# Reading a three-helix minibinder on a phage connector protein, mutation by mutation

The target is a phage gp6-like head-tail connector protein from Eubacteriales; the sequence used may be one domain of it.

Target sequence: MGTMIDEILEELTIELEVTEDSDIALLTSKIKGAIREVKLARKYKGKTDTYIEEDIQSYYSNIKNLAAYDFCLVGGEFQTSHSENGISRSFADRNDCFDGVLPIAEIN

The binder is a 77-residue minibinder built from three helices.

Starting design: QKQFIKFMEKQIKYYQKAAKKIKDKELKKIAKKLLNKMVKLLKKAKKNGSASLTDLFKFLYLIRKLIKVIKKYKKSQ

A model of the two together, with the target as the first chain:
């Protein structure tokens, strides 16, 4: 788990050209939050910590994209462009970060 | 894809106008540097016919930094 956080942080820092320590801390916080949200979306109830730790690796790109999304949209000022009708929001839709993140079937 | 390029164009035009209003020499220089990076991303998107998800996030982060510069200028007035 810590290795995933460190890898995503390194990649996003390079890709987004993050230089300020406060933004690095914020990005770290967003990565941790993204992991929690993907875990919730996967519905790991009843699974061991080992199972979860292995399974979550398959969602690396989802976690990275969600963290980047949440980090980049702090402040929300780009919203003025969202007032224009007819613009597809799929490129900025937060739910796209969960593509392929399906809940594990519940035991009934 | 074309809608994202139009989005980038509108944002650059808006913030170019906002940057012209900055009278603080150092803050204006920072704003212009950020805008130049945004223009480079727009040119890349036009060349490729689309923008990658990474370039979208980088563009949005540049907007966030521009907003911080503008807010800092307004507080200094």
């Amino acid at each position: 788990m810590g290795t995933m956080i460190d890898e995503i942080l390194e990649e996003l820092t390079i890709e987004l050209e993050v230089t300020e320590d406060s933004d690095i801390a914020l990005l770290t916080s967003k990565i941790k939050g993204a992991i929690r949200e993907v875990k919730l979306a996967r519905k790991y109830k009843g699974k061991t910590d080992t199972y979860i730790e292995e399974d979550i690796q398959s969602y690396y790109s989802n976690i990275k994209n969600l963290a980047a999304y949440d980090f980049c949209l702090v402040g929300g000022e780009f919203q003025t462009s969202h007032s224009e009708n007819g613009i597809s929001r799929s490129f900025a839709d937060r739910n796209d970060c969960f593509d392929g993140v399906l809940p594990i079937a519940e035991i009934n | 894809q074309k809608q994202f390029i139009k989005f980038m164009e509108k944002q650059i035009k808006y913030y170019q106008k906002a940057a012209k209003k900055i009278k603080d020499k150092e803050l204006k220089k920072i704003a212009k540097k950020l805008l130049n990076k945004m223009v480079k991303l727009l040119k890349k998107a036009k060349k490729n016919g689309s923008a990658s998800l990474t370039d979208l996030f980088k563009f949005l982060y540049l907007i966030r930094k521009l907003i911080k510069v503008i807010k800092k200028y307004k507080k200094s007035q």

Every structure and every outcome below comes from computation, not from the bench, so read each binding effect as a prediction.

## How the starting design sits

Helix 3 of the binder does most of the work. Its Phe57 lies against the target's Ala68, Tyr69 and Cys72, and its Leu60 reaches the target's Leu73 and Phe78, the latter shared with binder Ile63. Binder Tyr61 nestles among target Leu16, Val18, Asp23 and Phe71, with a hydrogen bond to Asp23. Leu53 sits on target Asn65, and Ile67 on target Glu77.

Around that greasy strip is a charged fringe. Binder Lys37 (helix 2) and Lys58 pair with target Glu17, while binder Arg64 and Lys68 pair with target Asp23. Arg64 also hydrogen-bonds to the backbone of target Phe71 and rests on its ring. Helix 1 contributes Phe4, against target Phe91.

## Helix 3 beside the target's acidic residues

Round 1 combines leucine 56 to glutamine with lysine 58 to histidine. The double variant is predicted to bind the target far better than the start, and it becomes the running best. Leu56 only grazes target Phe91, whereas Gln56 lies against it. Lys58 has a salt bridge to target Glu17; His58 swaps that for a hydrogen bond, adds another to the backbone of Glu15, and touches Leu16. Histidine, part ring and part polar, plausibly suits this mixed patch, but the two mutations can't be separated here.

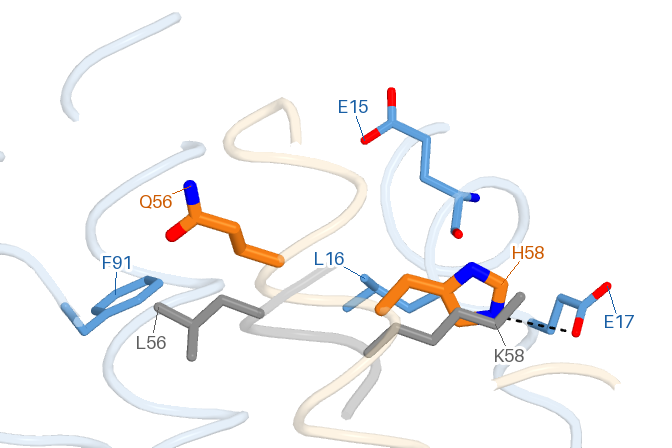
Lysine 58 to histidine and leucine 56 to glutamine, with the old side chains in gray, the new ones in orange and target Glu15, Leu16, Glu17 and Phe91 in blue. Throughout, dashed lines are the polar contacts of just the one model drawn; the discussion ignores those that don't recur across predictions.

Round 2 is lysine 68 to arginine. Model output: improved predicted binding to the target, so this is the new running best. Lys68 pairs only with target Asp23. Arg68 pairs with Glu20, Asp23 and Glu77, and lies along Glu77 as well. The likely reason is that arginine's larger charged group can serve several acids at once.

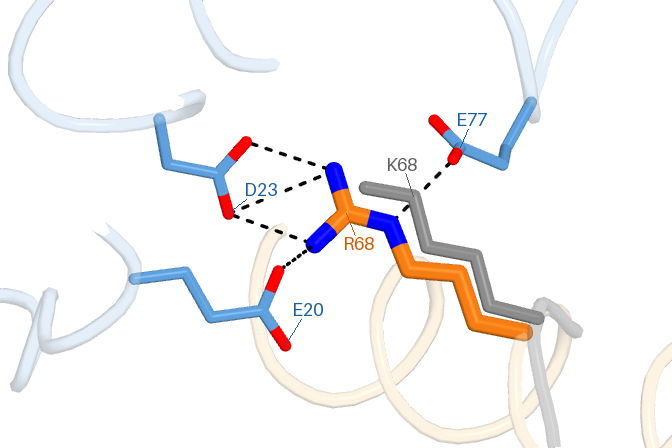
Lysine 68 to arginine, with target Glu20, Asp23 and Glu77.

## Leucine 60 and the helix 1 side

Round 3 is leucine 60 to valine. This binder is a predicted hit comparable to the running best, which stays in place. Leu60 touches target Cys72, Leu73, Phe78, Ile87 and Phe91; Val60 keeps all of these except Ile87. Valine is smaller but still greasy, which probably explains why so little changes.

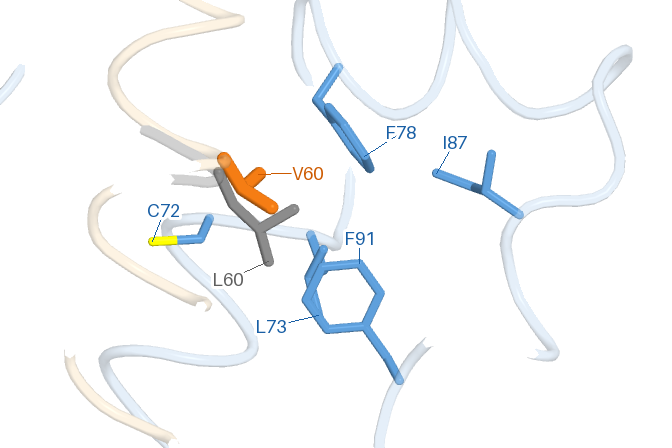
Leucine 60 to valine, with target Cys72, Leu73, Phe78, Ile87 and Phe91.

Round 4 brings together tyrosine 14 to phenylalanine, histidine 58 to arginine and lysine 65 to arginine. The triple variant is predicted to bind the target worse, and the running best is kept. Phe14 loses most of Tyr14's contact with target His82. Arg58 keeps the hydrogen bond to the Glu15 backbone and the contact with Leu16, but gives up His58's interactions with Glu17. Arg65 no longer makes Lys65's hydrogen bond to the Glu17 backbone. Weaker contact around Glu17 may be part of the story, though no single mutation can be blamed.

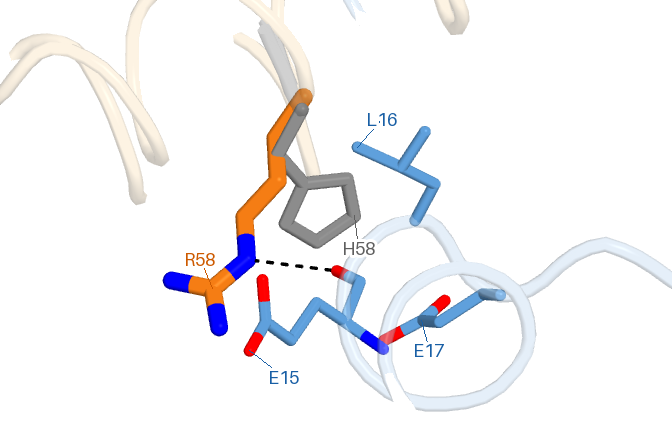
Histidine 58 to arginine, with target Glu15, Leu16 and Glu17.

Round 5 is glutamine 3 to tyrosine, in the loop before helix 1. Model output: essentially unaltered predicted binding, so the running best stands. The Gln3 side chain rests on target Ser90; with Tyr3, the contact is a hydrogen bond from the binder's own backbone to Ser90. Since the new side chain adds no clear contact, a flat result is unsurprising.

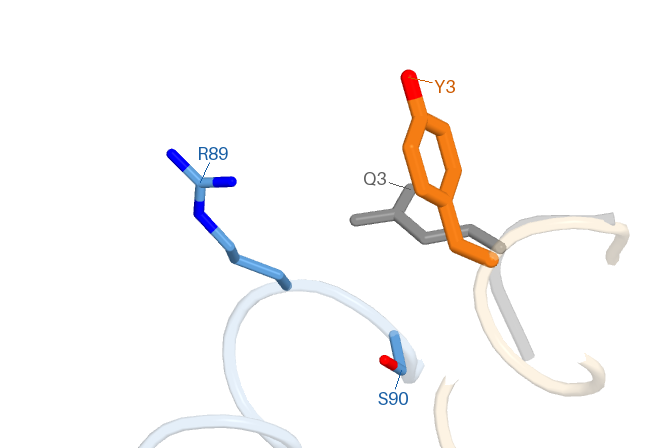
Glutamine 3 to tyrosine, with target Arg89 and Ser90.

## Charged and polar positions around the rim

Round 6 combines lysine 10 to glutamate, lysine 65 to arginine and lysine 71 to arginine. This binder is a stronger predicted hit than the running best and replaces it. Residue 10 has no steady target contact before or after. Arg65 merely brushes Glu17, losing the backbone hydrogen bond of Lys65. Arg71 gains a hydrogen bond to the backbone of target Glu77, where Lys71 had only glancing contact. That is the one visible gain among the mutated positions, and the contacts don't settle which mutation helps.

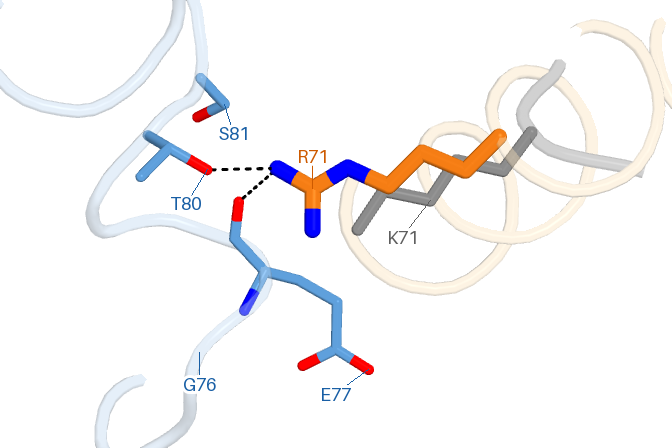
Lysine 71 to arginine, with target Gly76, Glu77, Thr80 and Ser81.

Round 7 combines glutamine 3 to lysine, glutamine 11 to lysine and lysine 37 to methionine. The triple variant is predicted to bind the target worse, so the running best is unchanged. Lys3 settles on target Ser90 a little more firmly than Gln3. Lys11, however, loses Gln11's hydrogen bond to target Ser83, and Met37 loses Lys37's salt bridge to Glu17. An uncharged methionine can't replace that pairing, which may contribute, but the round doesn't isolate it.

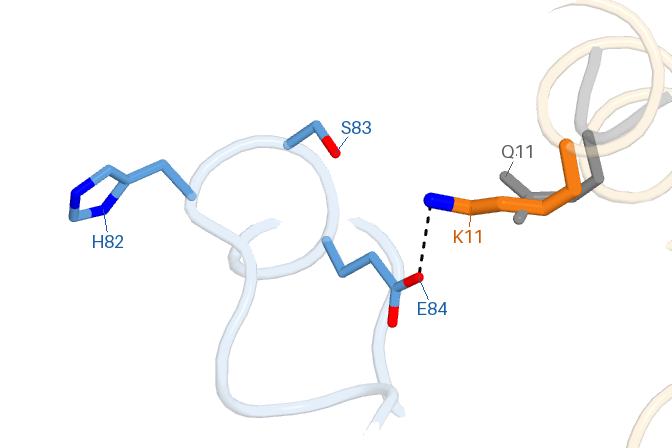
Glutamine 11 to lysine, with target His82, Ser83 and Glu84.

Round 8 is arginine 71 to serine. Model output: predicted binding about as good as before, and the running best stays. Arg71's hydrogen bond to the Glu77 backbone disappears, and Ser71 has no steady contact with the target. That suggests the bond is worth little, perhaps because it sits at the interface's edge.

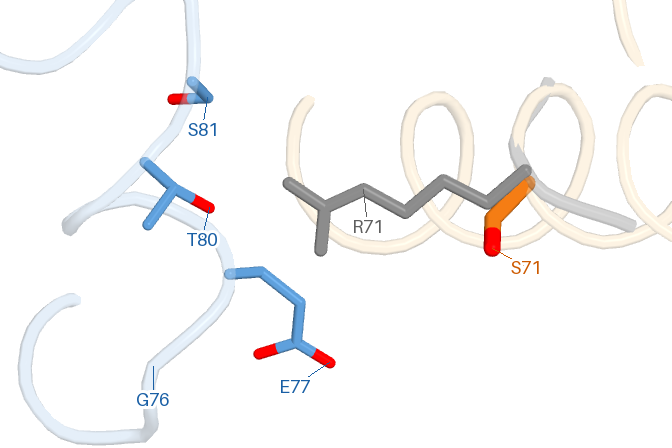
Arginine 71 to serine, with target Gly76, Glu77, Thr80 and Ser81.

## The aromatic and greasy face of helix 3

Round 9 is tyrosine 61 to phenylalanine. This binder is a predicted hit on a par with the running best, which is retained. Phe61 keeps Tyr61's contacts with target Leu16, Val18, Asp23 and Phe71 and loses only the hydrogen bond to Asp23. The ring, it seems, matters more here than the hydroxyl.

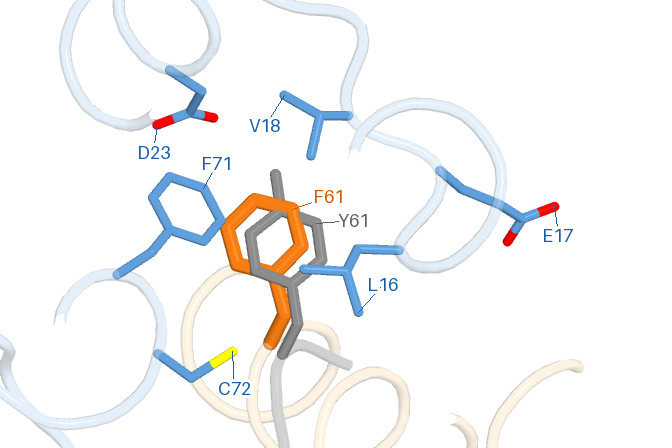
Tyrosine 61 to phenylalanine, with target Leu16, Glu17, Val18, Asp23, Phe71 and Cys72.

Round 10 is arginine 64 to isoleucine. The variant is predicted to bind the target better and becomes the running best. By this stage Arg64 pairs with target Glu77, hydrogen-bonds to the Phe71 backbone and touches Phe78. Ile64 drops the polar links, keeps contact with Glu77 and Phe78, and adds Cys72. A greasy side chain probably suits the Cys72 and Phe78 surface better than a charged one.

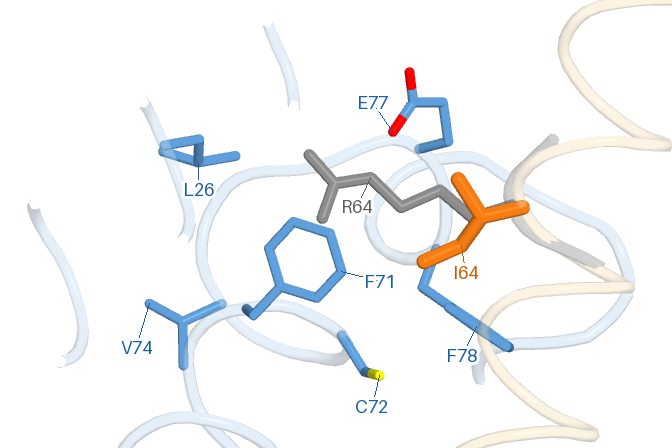
Arginine 64 to isoleucine, with target Leu26, Phe71, Cys72, Val74, Glu77 and Phe78.

Round 11 pairs phenylalanine 57 to tryptophan with isoleucine 67 to methionine. Model output: impaired predicted binding to the target, so the running best holds. Trp57 keeps all of Phe57's contacts and adds target Leu73; Met67 keeps those of Ile67 and adds Phe78. Arg68 loses its packing on Glu77. The contacts don't really explain the drop, and the two mutations stay entangled.

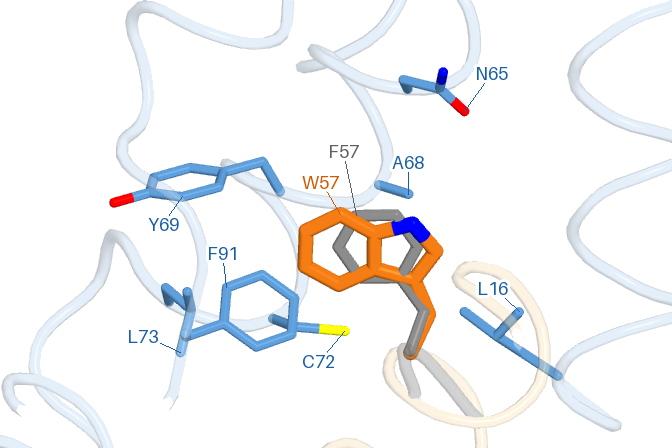
Phenylalanine 57 to tryptophan, with target Leu16, Asn65, Ala68, Tyr69, Cys72, Leu73 and Phe91.

Round 12 combines glutamine 56 to tryptophan, leucine 60 to serine and isoleucine 63 to valine. This binder is a weaker predicted hit than the running best, which remains. Trp56 stays on target Phe91 and adds Ile87, and Val63 still sits on Phe78. Ser60, though, only skims Cys72, Leu73 and Ile87, where Leu60 is well packed. A small polar residue in a greasy pocket is a plausible cost, but three changes arrive together.

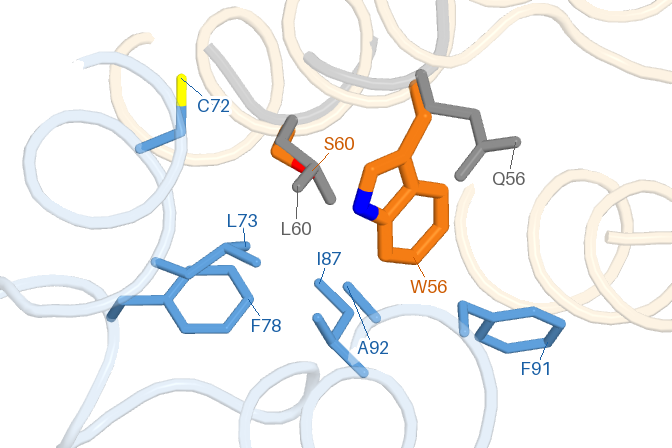
Leucine 60 to serine and glutamine 56 to tryptophan, with target Cys72, Leu73, Phe78, Ile87, Phe91 and Ala92.

Round 13 pairs glutamine 3 to tyrosine with leucine 60 to serine. The double variant is predicted to bind the target worse, and the running best is kept. Residue 3 grazes target Ser90 either way, and that mutation alone was neutral in round 5, on an earlier background. Suspicion therefore falls on Ser60, which again has only light contact with its greasy neighbors.

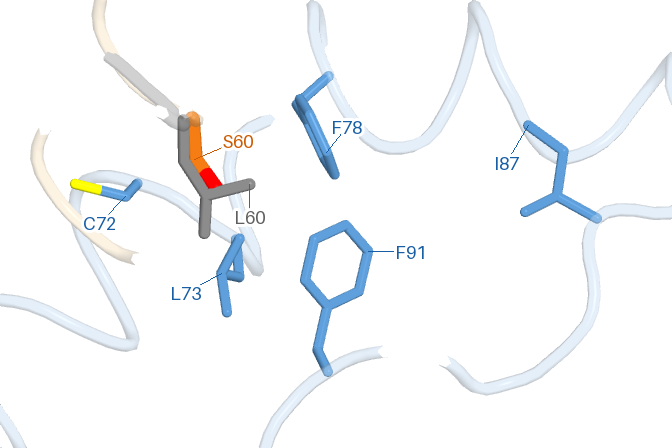
Leucine 60 to serine, with target Cys72, Leu73, Phe78, Ile87 and Phe91.

## The later turns of helix 3 and the loop before helix 1

Round 14 is arginine 68 to methionine. Model output: severely impaired predicted binding to the target, so the running best stays. Arg68 has salt bridges to target Asp23 and Glu77; with Met68 the model no longer places the binder with any confidence, so there are no new contacts to read. Losing the positive charge beside two acids is the likely cause.

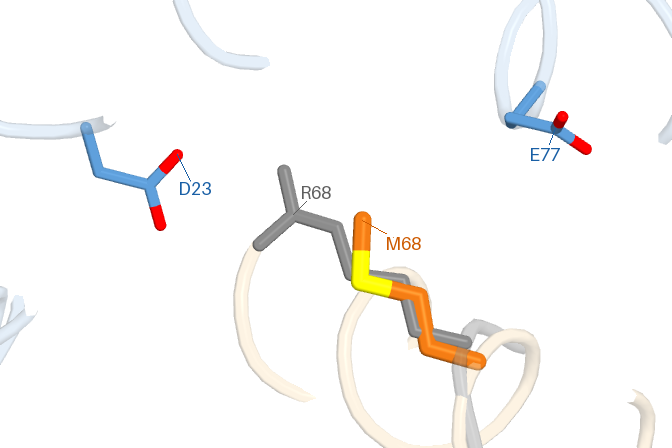
Arginine 68 to methionine, with target Asp23 and Glu77.

Round 15 is isoleucine 63 to leucine. This binder is a predicted hit comparable to the running best, which is unchanged. Leu63 sits on target Phe78 just as Ile63 does. The two side chains are equally greasy and the same size, so a near tie makes sense.

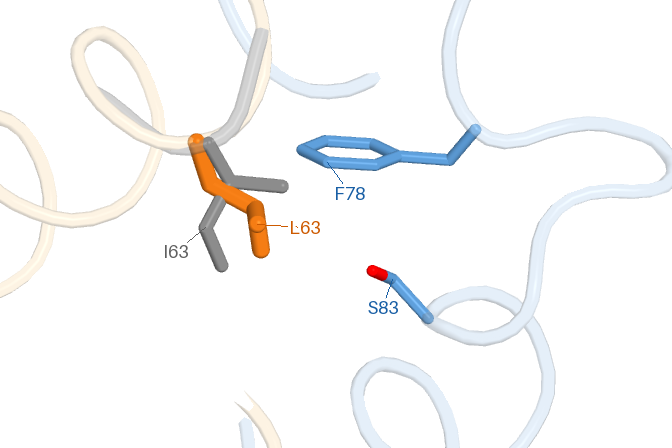
Isoleucine 63 to leucine, with target Phe78 and Ser83.

Round 16 pairs lysine 2 to aspartate with arginine 65 to leucine. The double variant is predicted to bind the target about as well, and the running best stands. Residue 2 has no steady target contact in either form, and Arg65's light touch on Glu17 vanishes with Leu65. With so little contact to lose, little probably changes.

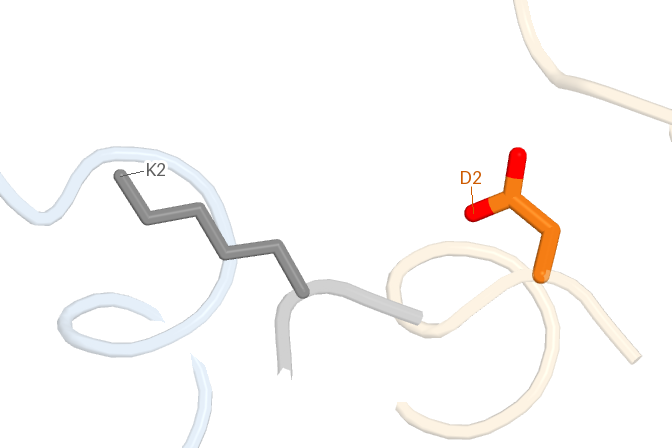
Lysine 2 to aspartate, with the old binder laid onto the new pose; no target residue is close enough to be drawn.

Round 17 is arginine 71 to lysine. Model output: predicted binding more or less unaltered, with the running best retained. In the current pose Arg71 hydrogen-bonds to target Thr80, while Lys71 only brushes Glu77. As with serine here, losing the hydrogen bond has no clear predicted cost.

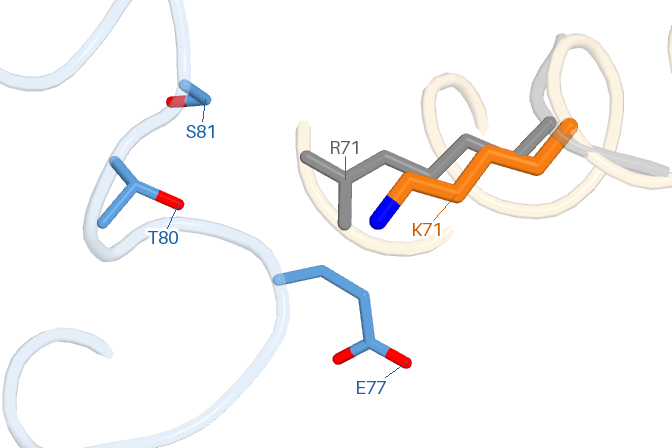
Arginine 71 to lysine, with target Glu77, Thr80 and Ser81.

## The best design overall

The round 10 binder is the overall best, and is predicted to bind far better than the start. It carries glutamate 10, glutamine 56, histidine 58, isoleucine 64, arginine 65, arginine 68 and arginine 71.

Final design: QKQFIKFMEEQIKYYQKAAKKIKDKELKKIAKKLLNKMVKLLKKAKKNGSASLTDQFHFLYLIIRLIRVIRKYKKSQ

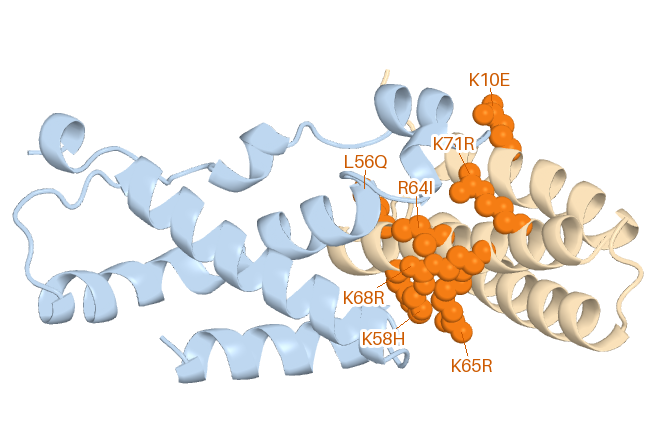
The whole final complex, with the target in pale blue, the binder in pale orange and the side chains that differ from the start as orange spheres.

## What this target wants from a binder

The predictions favor a greasy helix face with well-placed charge beside it. Position 68 gives the clearest lesson: arginine does better than lysine, and methionine does far worse, so keep a positive charge facing target Asp23 and Glu77.

Position 60 wants a greasy side chain against target Cys72, Leu73 and Phe78. Valine is tolerated, while serine appears only in weaker combinations and is best avoided. Position 64 favors isoleucine over arginine. Position 63 takes isoleucine or leucine equally well, and position 61 needs an aromatic ring more than a hydroxyl. Phenylalanine 57 is worth keeping, though tryptophan was tried only alongside a change at 67.

Glutamine 56 and histidine 58 are favored as a pair. Keeping glutamine 11 near target Ser83 and lysine 37 near target Glu17 also looks sensible, although their replacements were tested only together. Positions 3 and 71 are forgiving, and 2 and 65 appear to be as well, so they are good places to adjust other properties. Above all, avoid giving up charge beside the target's acids or putting small polar groups in its greasy pocket.